User: A tryptophan sits beside a cluster of acidic residues on the lincosamide resistance protein, and I have a 71-residue minibinder for that site.

Target: MKNNNVTEKELFYILDLFEHMKVTYWLDGGWGVDVLTGKQQREHRDIDIDFDAQHTQKVIQKLEDIGYKIEVHWMPSRMELKHEEYGYLDIHPINLNDDGSITQANPEGGNYVFQNDWFSETNYKDRKIPCISKEAQLLFHSGYDLTETDHFDIKNLKSIT

Starting binder: RDEFSGGARRLRIHARERYRDGDGFKTDYYVFEIVAKNNRDLRDKLREIRAEWKAANPNTDSLVFDVEILP

Computed backbone of the complex, before any changes:
């Protein structure tokens, strides 16, 4: 493969992997934006997935078994993997707590606490995909030094009615 | 909701390099610091550093970055 783009077919393969493992997950990031809009709007080099932290070792082992290699490890909460054919996959273990709260380990100690309604789902080409909500995506794009890609994603998100 | 909510952060990068040396492999460790404005900037910087590293070091077999966020 001459480029590291993640195709829609490769996206579905990865989502199937999480589903077959019975691992609760949500699609995040740029592919998550396009899925919310109903079609692929641009090329993506990454899949971003939030998933039930209790399955972290199983998920890592499976990804390595199919050829992903860890390239970046953000202690303690997340990592980026690279596959020669399927491009980048960024995984974020999140805690689905018994009291219903959703949290993520903060590398500086303690936890980030997420709002439950950020974790949603949408229908994309007759497939129900768990994903970060439109409102959460817009919030996550409200930061500093927005790139041309960020502005493109924001425009696409705002076009959803 | 992320490490960059308060703006740019200083990061210490612990790099573990495996490289070909004769008929075998050796491992070296490096530490360096970068500043990143947000998650996209961090991704871009680490990918650029990796690309430059592999171009300068053709014997590199693998390179893993372990990110430490500084105060």
């Amino acid at each position: 493969m001459k480029n590291n783009n993640v195709t829609e077919k490769e996206l579905f393969y990865i989502l199937d992997l999480f589903e077959h493992m019975k691992v609760t997950y949500w699609l995040d990031g740029g592919w998550g934006v396009d899925v919310l809009t109903g079609k692929q709007q641009r090329e993506h080099r990454d899949i971003d997935i939030d998933f039930d932290a209790q399955h972290t070792q199983k998920v890592i082992q499976k990804l390595e078994d199919i050829g992903y290699k860890i390239e970046v490890h953000w202690m303690p909460s997340r990592m980026e993997l690279k596959h020669e054919e399927y491009g980048y996959l960024d995984i974020h273990p999140i805690n689905l707590n018994d009291d219903g709260s959703i949290t993520q380990a903060n590398p500086e100690g303690g936890n980030y606490v997420f709002q439950n309604d950020w974790f949603s789902e949408t229908n994309y080409k007759d497939r129900k995909i768990p994903c970060i909500s439109k409102e959460a995506q817009l919030l996550f794009h409200s930061g500093y030094d927005l790139t041309e890609t960020d502005h493109f994603d924001i425009k696409n998100l705002k076009s959803i009615t | 909701r992320d490490e960059f909510s308060g703006g740019a952060r200083r990061l210490r990068i612990h790099a573990r390099e495996r490289y070909r040396d004769g008929d075998g492999f050796k491992t070296d460790y490096y530490v360096f610091e970068i500043v990143a404005k947000n998650n996209r900037d961090l991704r871009d910087k680490l990918r650029e550093i990796r690309a430059e590293w592999k171009a300068a070091n053709p014997n590199t077999d693998s390179l893993v970055f372990d990110v430490e966020i500084l105060p």

How should I read the comparisons?

Expert: All structures and binding outcomes here are computational estimates, and none has been measured. Each variant carries replacements in the binder and is compared with the template, the best design so far.

User: L46, on the binder's helix, rests against target V72. After L46A, does the binder bind more or less avidly?

Expert: Apparently neither; predicted binding looks unchanged, and the template stays. Alanine hardly reaches V72, while binder E3 gains a hydrogen bond to target S77. The leucine's bulk seems dispensable.

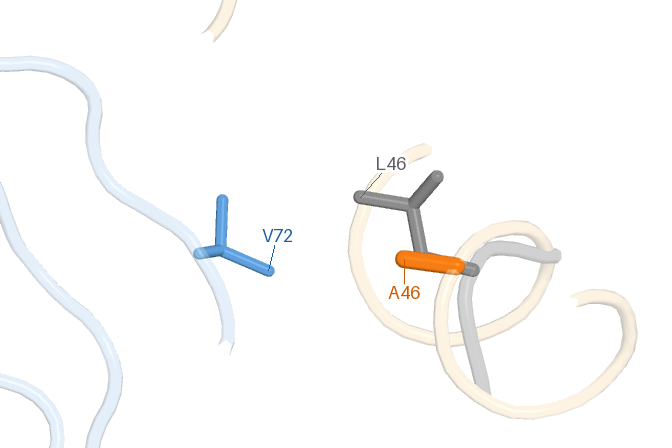
L46A beside target V72, with the old side chain gray, the new one orange and target residues blue. Here and below, any dashes link polar atoms that lie close in one sampled model; the discussion ignores those that don't recur across predictions.

User: R9, on the first strand, forms a salt bridge with target E108. Does R9H reduce affinity?

Expert: Yes, predicted affinity falls sharply. Histidine, shorter and mostly neutral, finds no lasting partner, and binder E3, N39 and I69 also lose contacts. The bridge may steady this side of the interface.

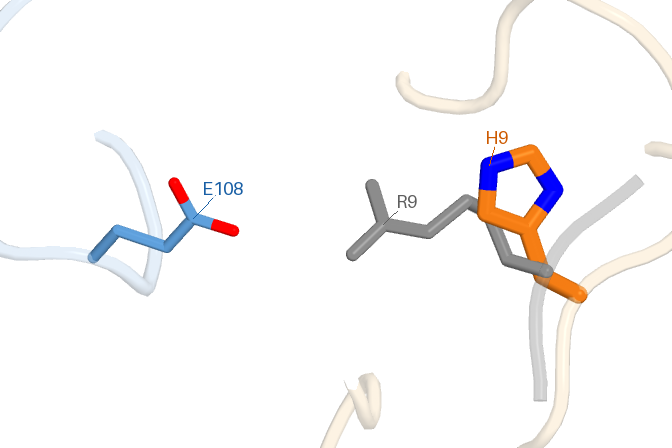
R9H beside target E108.

User: Helix residue R50 lies against target E71, pairing with its charge and hydrogen-bonding to its backbone. How does R50K stack up against the template?

Expert: Far behind it in predicted binding. No reliable arrangement of the complex emerges, which suggests that positive charge alone is insufficient here.

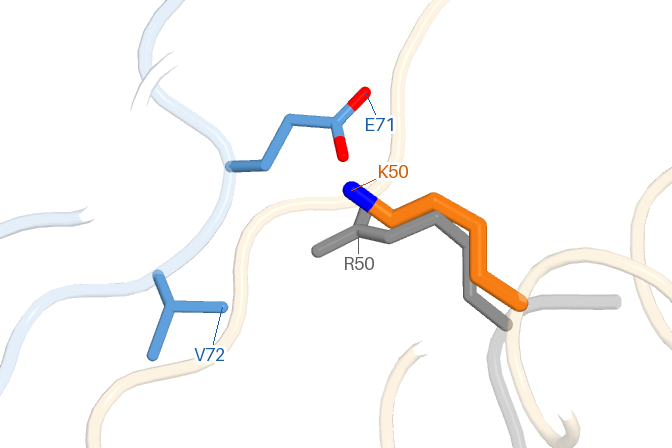
R50K with target E71 and V72.

User: V67, on the third strand, pairs its backbone with target H73 and touches the tryptophan, W74. Would V67Y be a gain or a loss?

Expert: A large predicted loss, leaving the binder's placement uncertain. Tyrosine may be too bulky to fit beside W74 while the strands stay paired.

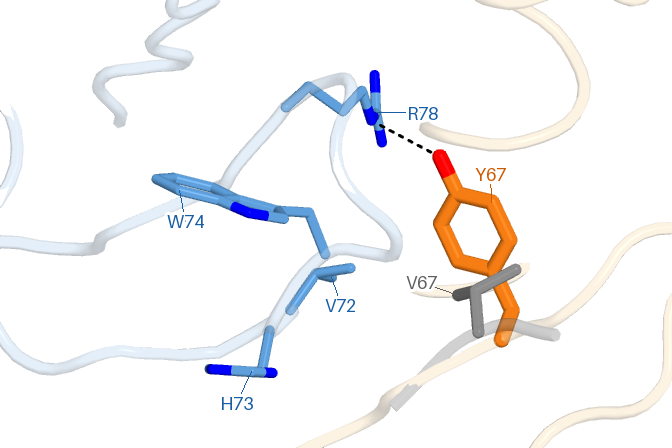
V67Y with target V72, H73, W74 and R78.

User: Loop residue E3 bridges to target R78 and contacts P107 and Y112. Binder F65, on the third strand, bonds to the backbone of target E71 and H73 and touches V72. Is my colleague right that E3V/F65Q binds more poorly?

Expert: Yes, much more poorly in the prediction, with no dependable docking. Losing either the charge pair or the aromatic packing could be responsible.

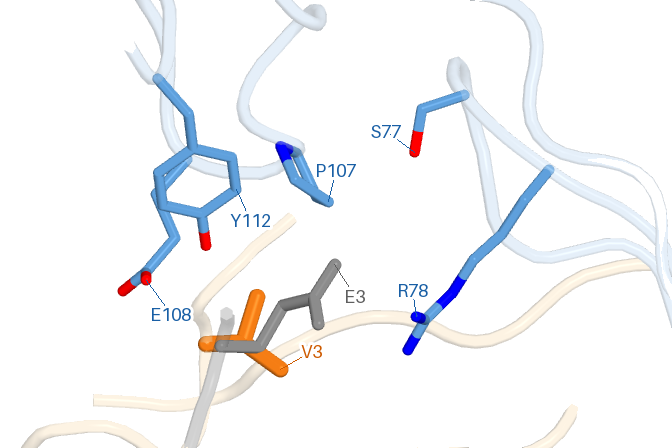
E3V laid onto the earlier design's pose, with target R78, P107 and Y112.

User: Helix residue R40 bridges to target D150 and lies near target R42. After R40Q, is binding more or less avid?

Expert: More avid, the prediction suggests, and this variant becomes the template. Glutamine makes no steady contact, so relief from repulsion by R42 probably outweighs the lost bridge.

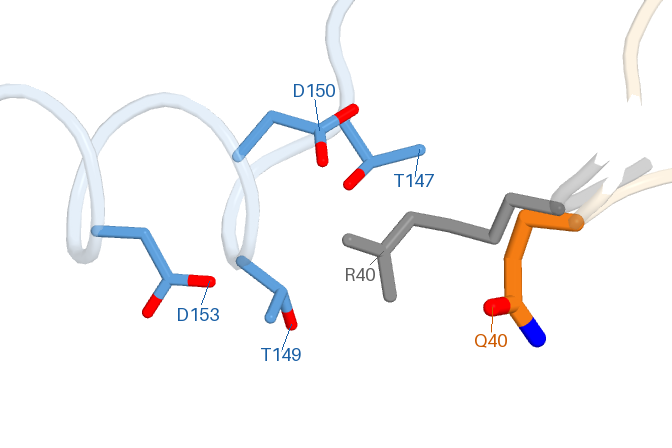
R40Q with target T147, T149, D150 and D153.

User: Loop residue K37 only grazes target D145. Does K37N reduce affinity?

Expert: No, computed affinity stays about as it is, and the template keeps K37. Asparagine has no stable partner, so that glancing contact probably contributes little.

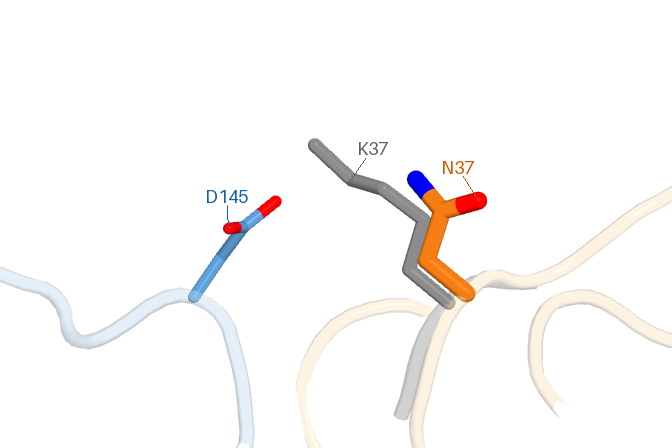
K37N beside target D145.

User: On the first strand, R9 pairs with target E108 and L11 brushes target W74. How does R9N/L11V compare with the template?

Expert: Far behind it, as modelled. Neither new residue holds a contact, and binder E3 and I69 lose interactions with target Y112 and E108, respectively. As with R9H, the missing bridge is a likely cause, though L11V may contribute.

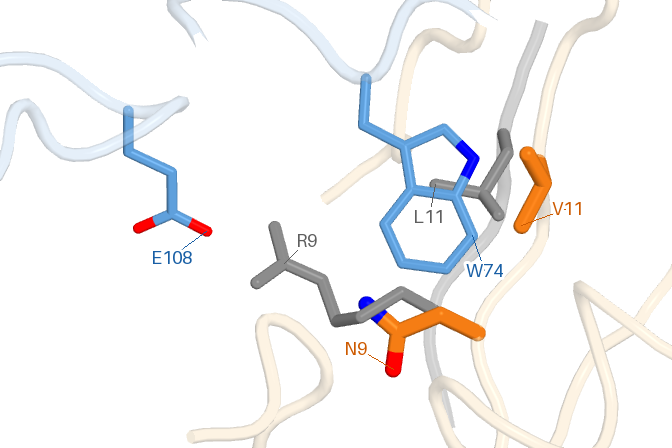
R9N/L11V with target W74 and E108.

User: Helix residues L42 and L46 cover target W74 and V72, respectively. Would L42K/L46V be a gain or a loss?

Expert: A heavy predicted loss, with no trustworthy placement. Since position 46 tolerates alanine, suspicion falls on putting a charge against the nonpolar patch, although valine also suits a helix poorly.

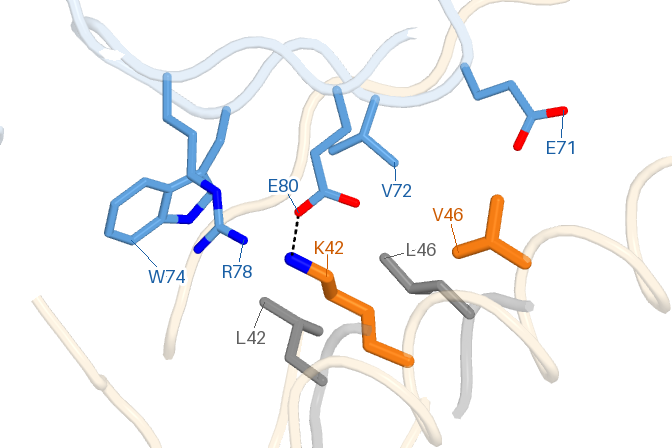
L42K/L46V with target V72, W74 and R78.

User: On the helix, N39 hydrogen-bonds to target R78, R43 bridges to target D46, D48 and D90, and R50 holds target E71. My colleague expects weaker binding from N39E/R43K/R50K. Do you agree?

Expert: Yes, it is predicted to be weaker. E39 bridges to R78 and both lysines keep their salt bridges, but K50 lacks the bond to the E71 backbone. Binder E3 and D66 also lose hydrogen bonds. These losses may outweigh the new charge pair.

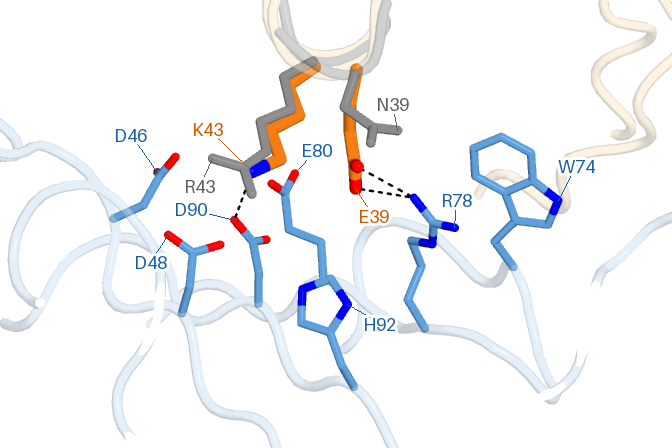
R43K and N39E with target D46, D48, R78 and D90.

User: With Q40 in the template, R50 still grips the side chain and backbone of target E71. After R50K alone, is binding more or less avid?

Expert: Much less avid, by prediction. Lysine keeps the packing and salt bridge but misses the backbone hydrogen bond. Arginine's broad guanidinium group probably matters because it can make both polar interactions at once.

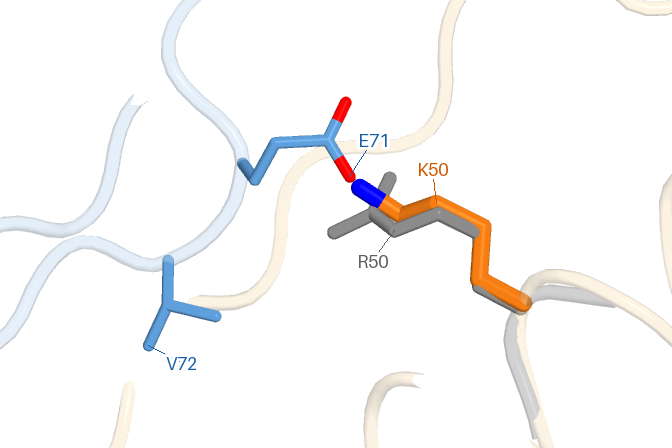
R50K with target E71 and V72.

User: V64, on the third strand, leans on target I70. Does V64G reduce affinity?

Expert: No, predicted affinity is about the same, and the template stays. Glycine has no steady contact, but the binder also sits differently, so this is weak evidence that valine is dispensable in the original arrangement.

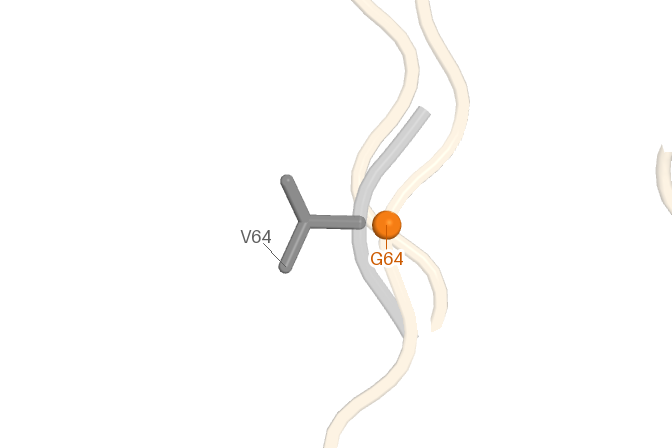
V64G, with the old binder laid onto the new pose.

User: Loop residue N38 skims target Y144 and D145, L42 meets target W74, and R43 engages the target's aspartate cluster. How does N38F/L42F/R43I stack up?

Expert: Far behind the template in the prediction, without a well-defined complex. Isoleucine cannot balance the aspartates' charge, a plausible cause, but this variant cannot separate it from the phenylalanines.

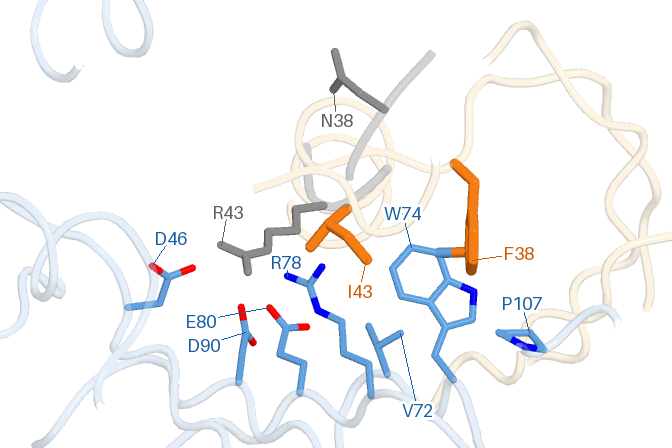
R43I and N38F with target D46, W74, R78 and D90.

User: N39 bonds to target R78, while helix residue R47 bridges to target D46 and E80 and lies against Y88. Would N39M/R47K be a gain or a loss?

Expert: A large computed loss, and the docking is uncertain. Methionine cannot reproduce asparagine's hydrogen bond, and lysine may not span both acids; either could matter.

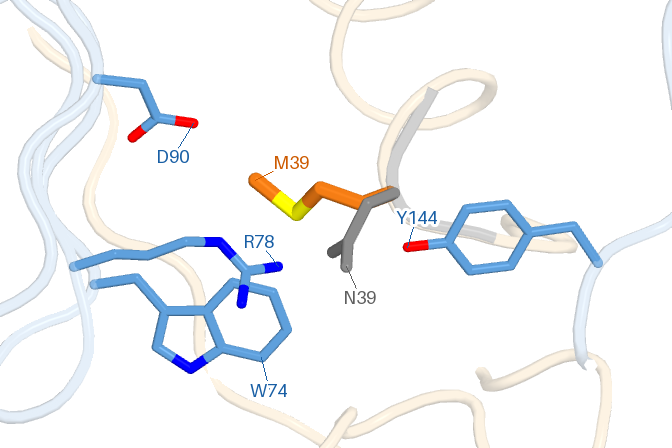
N39M laid onto the earlier design's pose, with target W74, R78, D90 and Y144.

User: Binder E3 pairs with target R78, R43 with the aspartates, and V67 with the backbone of target H73, beside W74. Does E3N/R43H/V67H bind more poorly, as my colleague thinks?

Expert: Yes, predicted binding is far poorer, with no credible placement. Removing charges from both sets of salt bridges while putting a polar ring beside W74 probably disturbs too much at once.

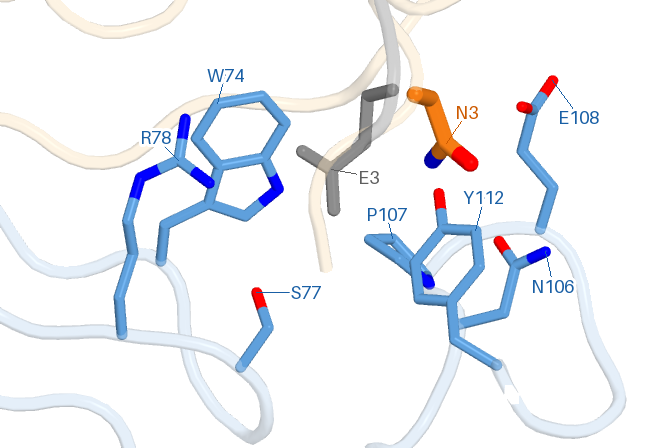
E3N laid onto the earlier design's pose, with target W74, R78, P107 and Y112.

User: K37 and N38 lightly touch the target loop around D145, and R47 engages target D46, E80 and Y88. After K37N/N38M/R47M, is binding more or less avid?

Expert: Far less avid, as computed, and the contacts cannot be read reliably. K37N alone changes little, so losing R47's bridges is the likelier explanation, though N38M is untested by itself.

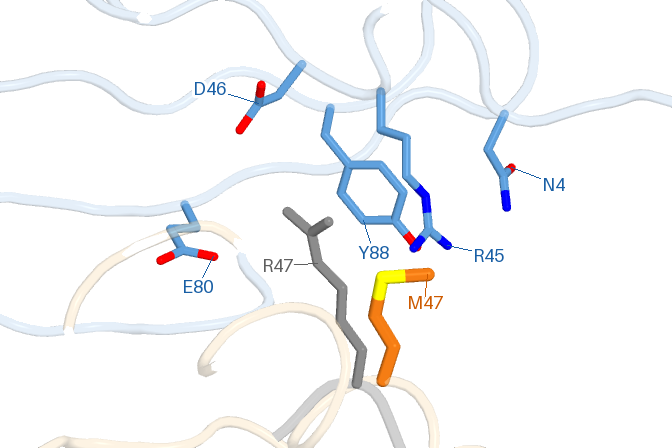
R47M with target R45, D46, E80 and Y88.

User: Loop residue S5 has no steady partner, R43 bridges to the aspartates, and D66, on the third strand, touches and hydrogen-bonds to target H73. Does S5T/R43K/D66F reduce affinity?

Expert: No, it raises predicted affinity and becomes the template. T5 grazes target Y144, K43 keeps the bridges, and F66 lies against H73, though binder R1 loses its packing with target F140. Aromatic contact with H73 may help, but no single replacement can take the credit.

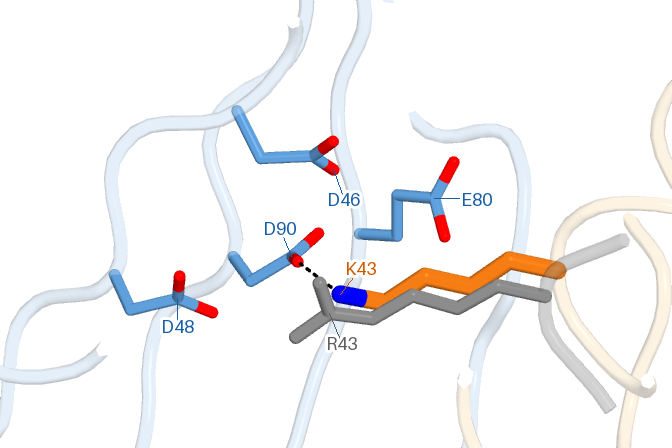
R43K with target D46, D48, E80 and D90.

User: L42 touches target W74, and I69, on the third strand, touches target W74 and E108. How does L42F/I69M stack up against the template?

Expert: Ahead of it in predicted binding, so both replacements are kept. F42 reaches target V72 and R78 as well as W74, M69 retains isoleucine's partners, and binder R1 gains a bridge to target D50. Fuller packing around the tryptophan may explain the pair's advantage. It also suggests that L42F was not the main problem in N38F/L42F/R43I.

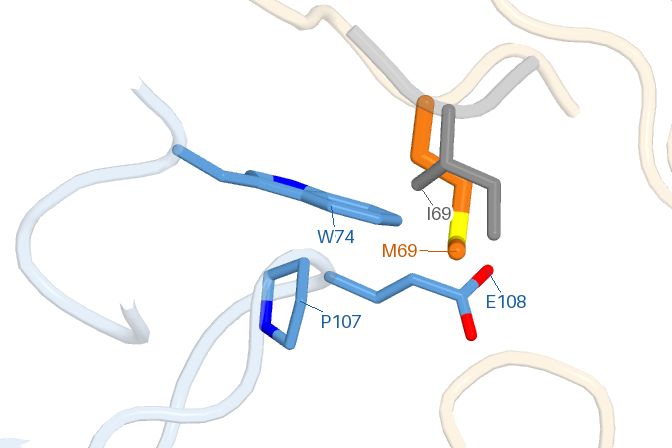
I69M with target W74, P107 and E108.

User: Which design is best overall?

Expert: The one carrying S5T/R40Q/L42F/R43K/D66F/I69M, which is predicted to bind far better than the start and has a confidently modelled interface.

Final binder: RDEFTGGARRLRIHARERYRDGDGFKTDYYVFEIVAKNNQDFKDKLREIRAEWKAANPNTDSLVFFVEMLP

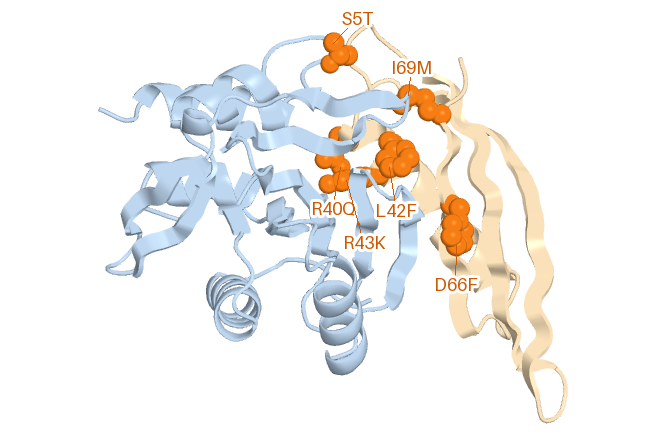
The final complex, with the target pale blue, the binder pale orange and side chains that differ from the start as orange spheres.

User: What does this target want from a binder?

Expert: The predictions favor positive side chains facing its acids: arginine at binder position 9 for target E108, at 50 for the side chain and backbone of E71, and probably at 47 for D46 and E80. Position 43 reaches the aspartate cluster with either lysine or arginine. Position 40, near target R42, does better with neutral glutamine.

They also favor nonpolar packing around target V72, H73 and W74, supplied by binder F42, F66, a compact V67 and M69, with backbone pairing through positions 65 and 67. Binder E3 and N39 provide polar partners for target R78. Most of these assignments rest on combined replacements and are less certain.

Avoid shortening R9, exchanging R50 for lysine or putting a bulky ring at 67, and be wary of adding charge at 42 or removing it from 43 or 47.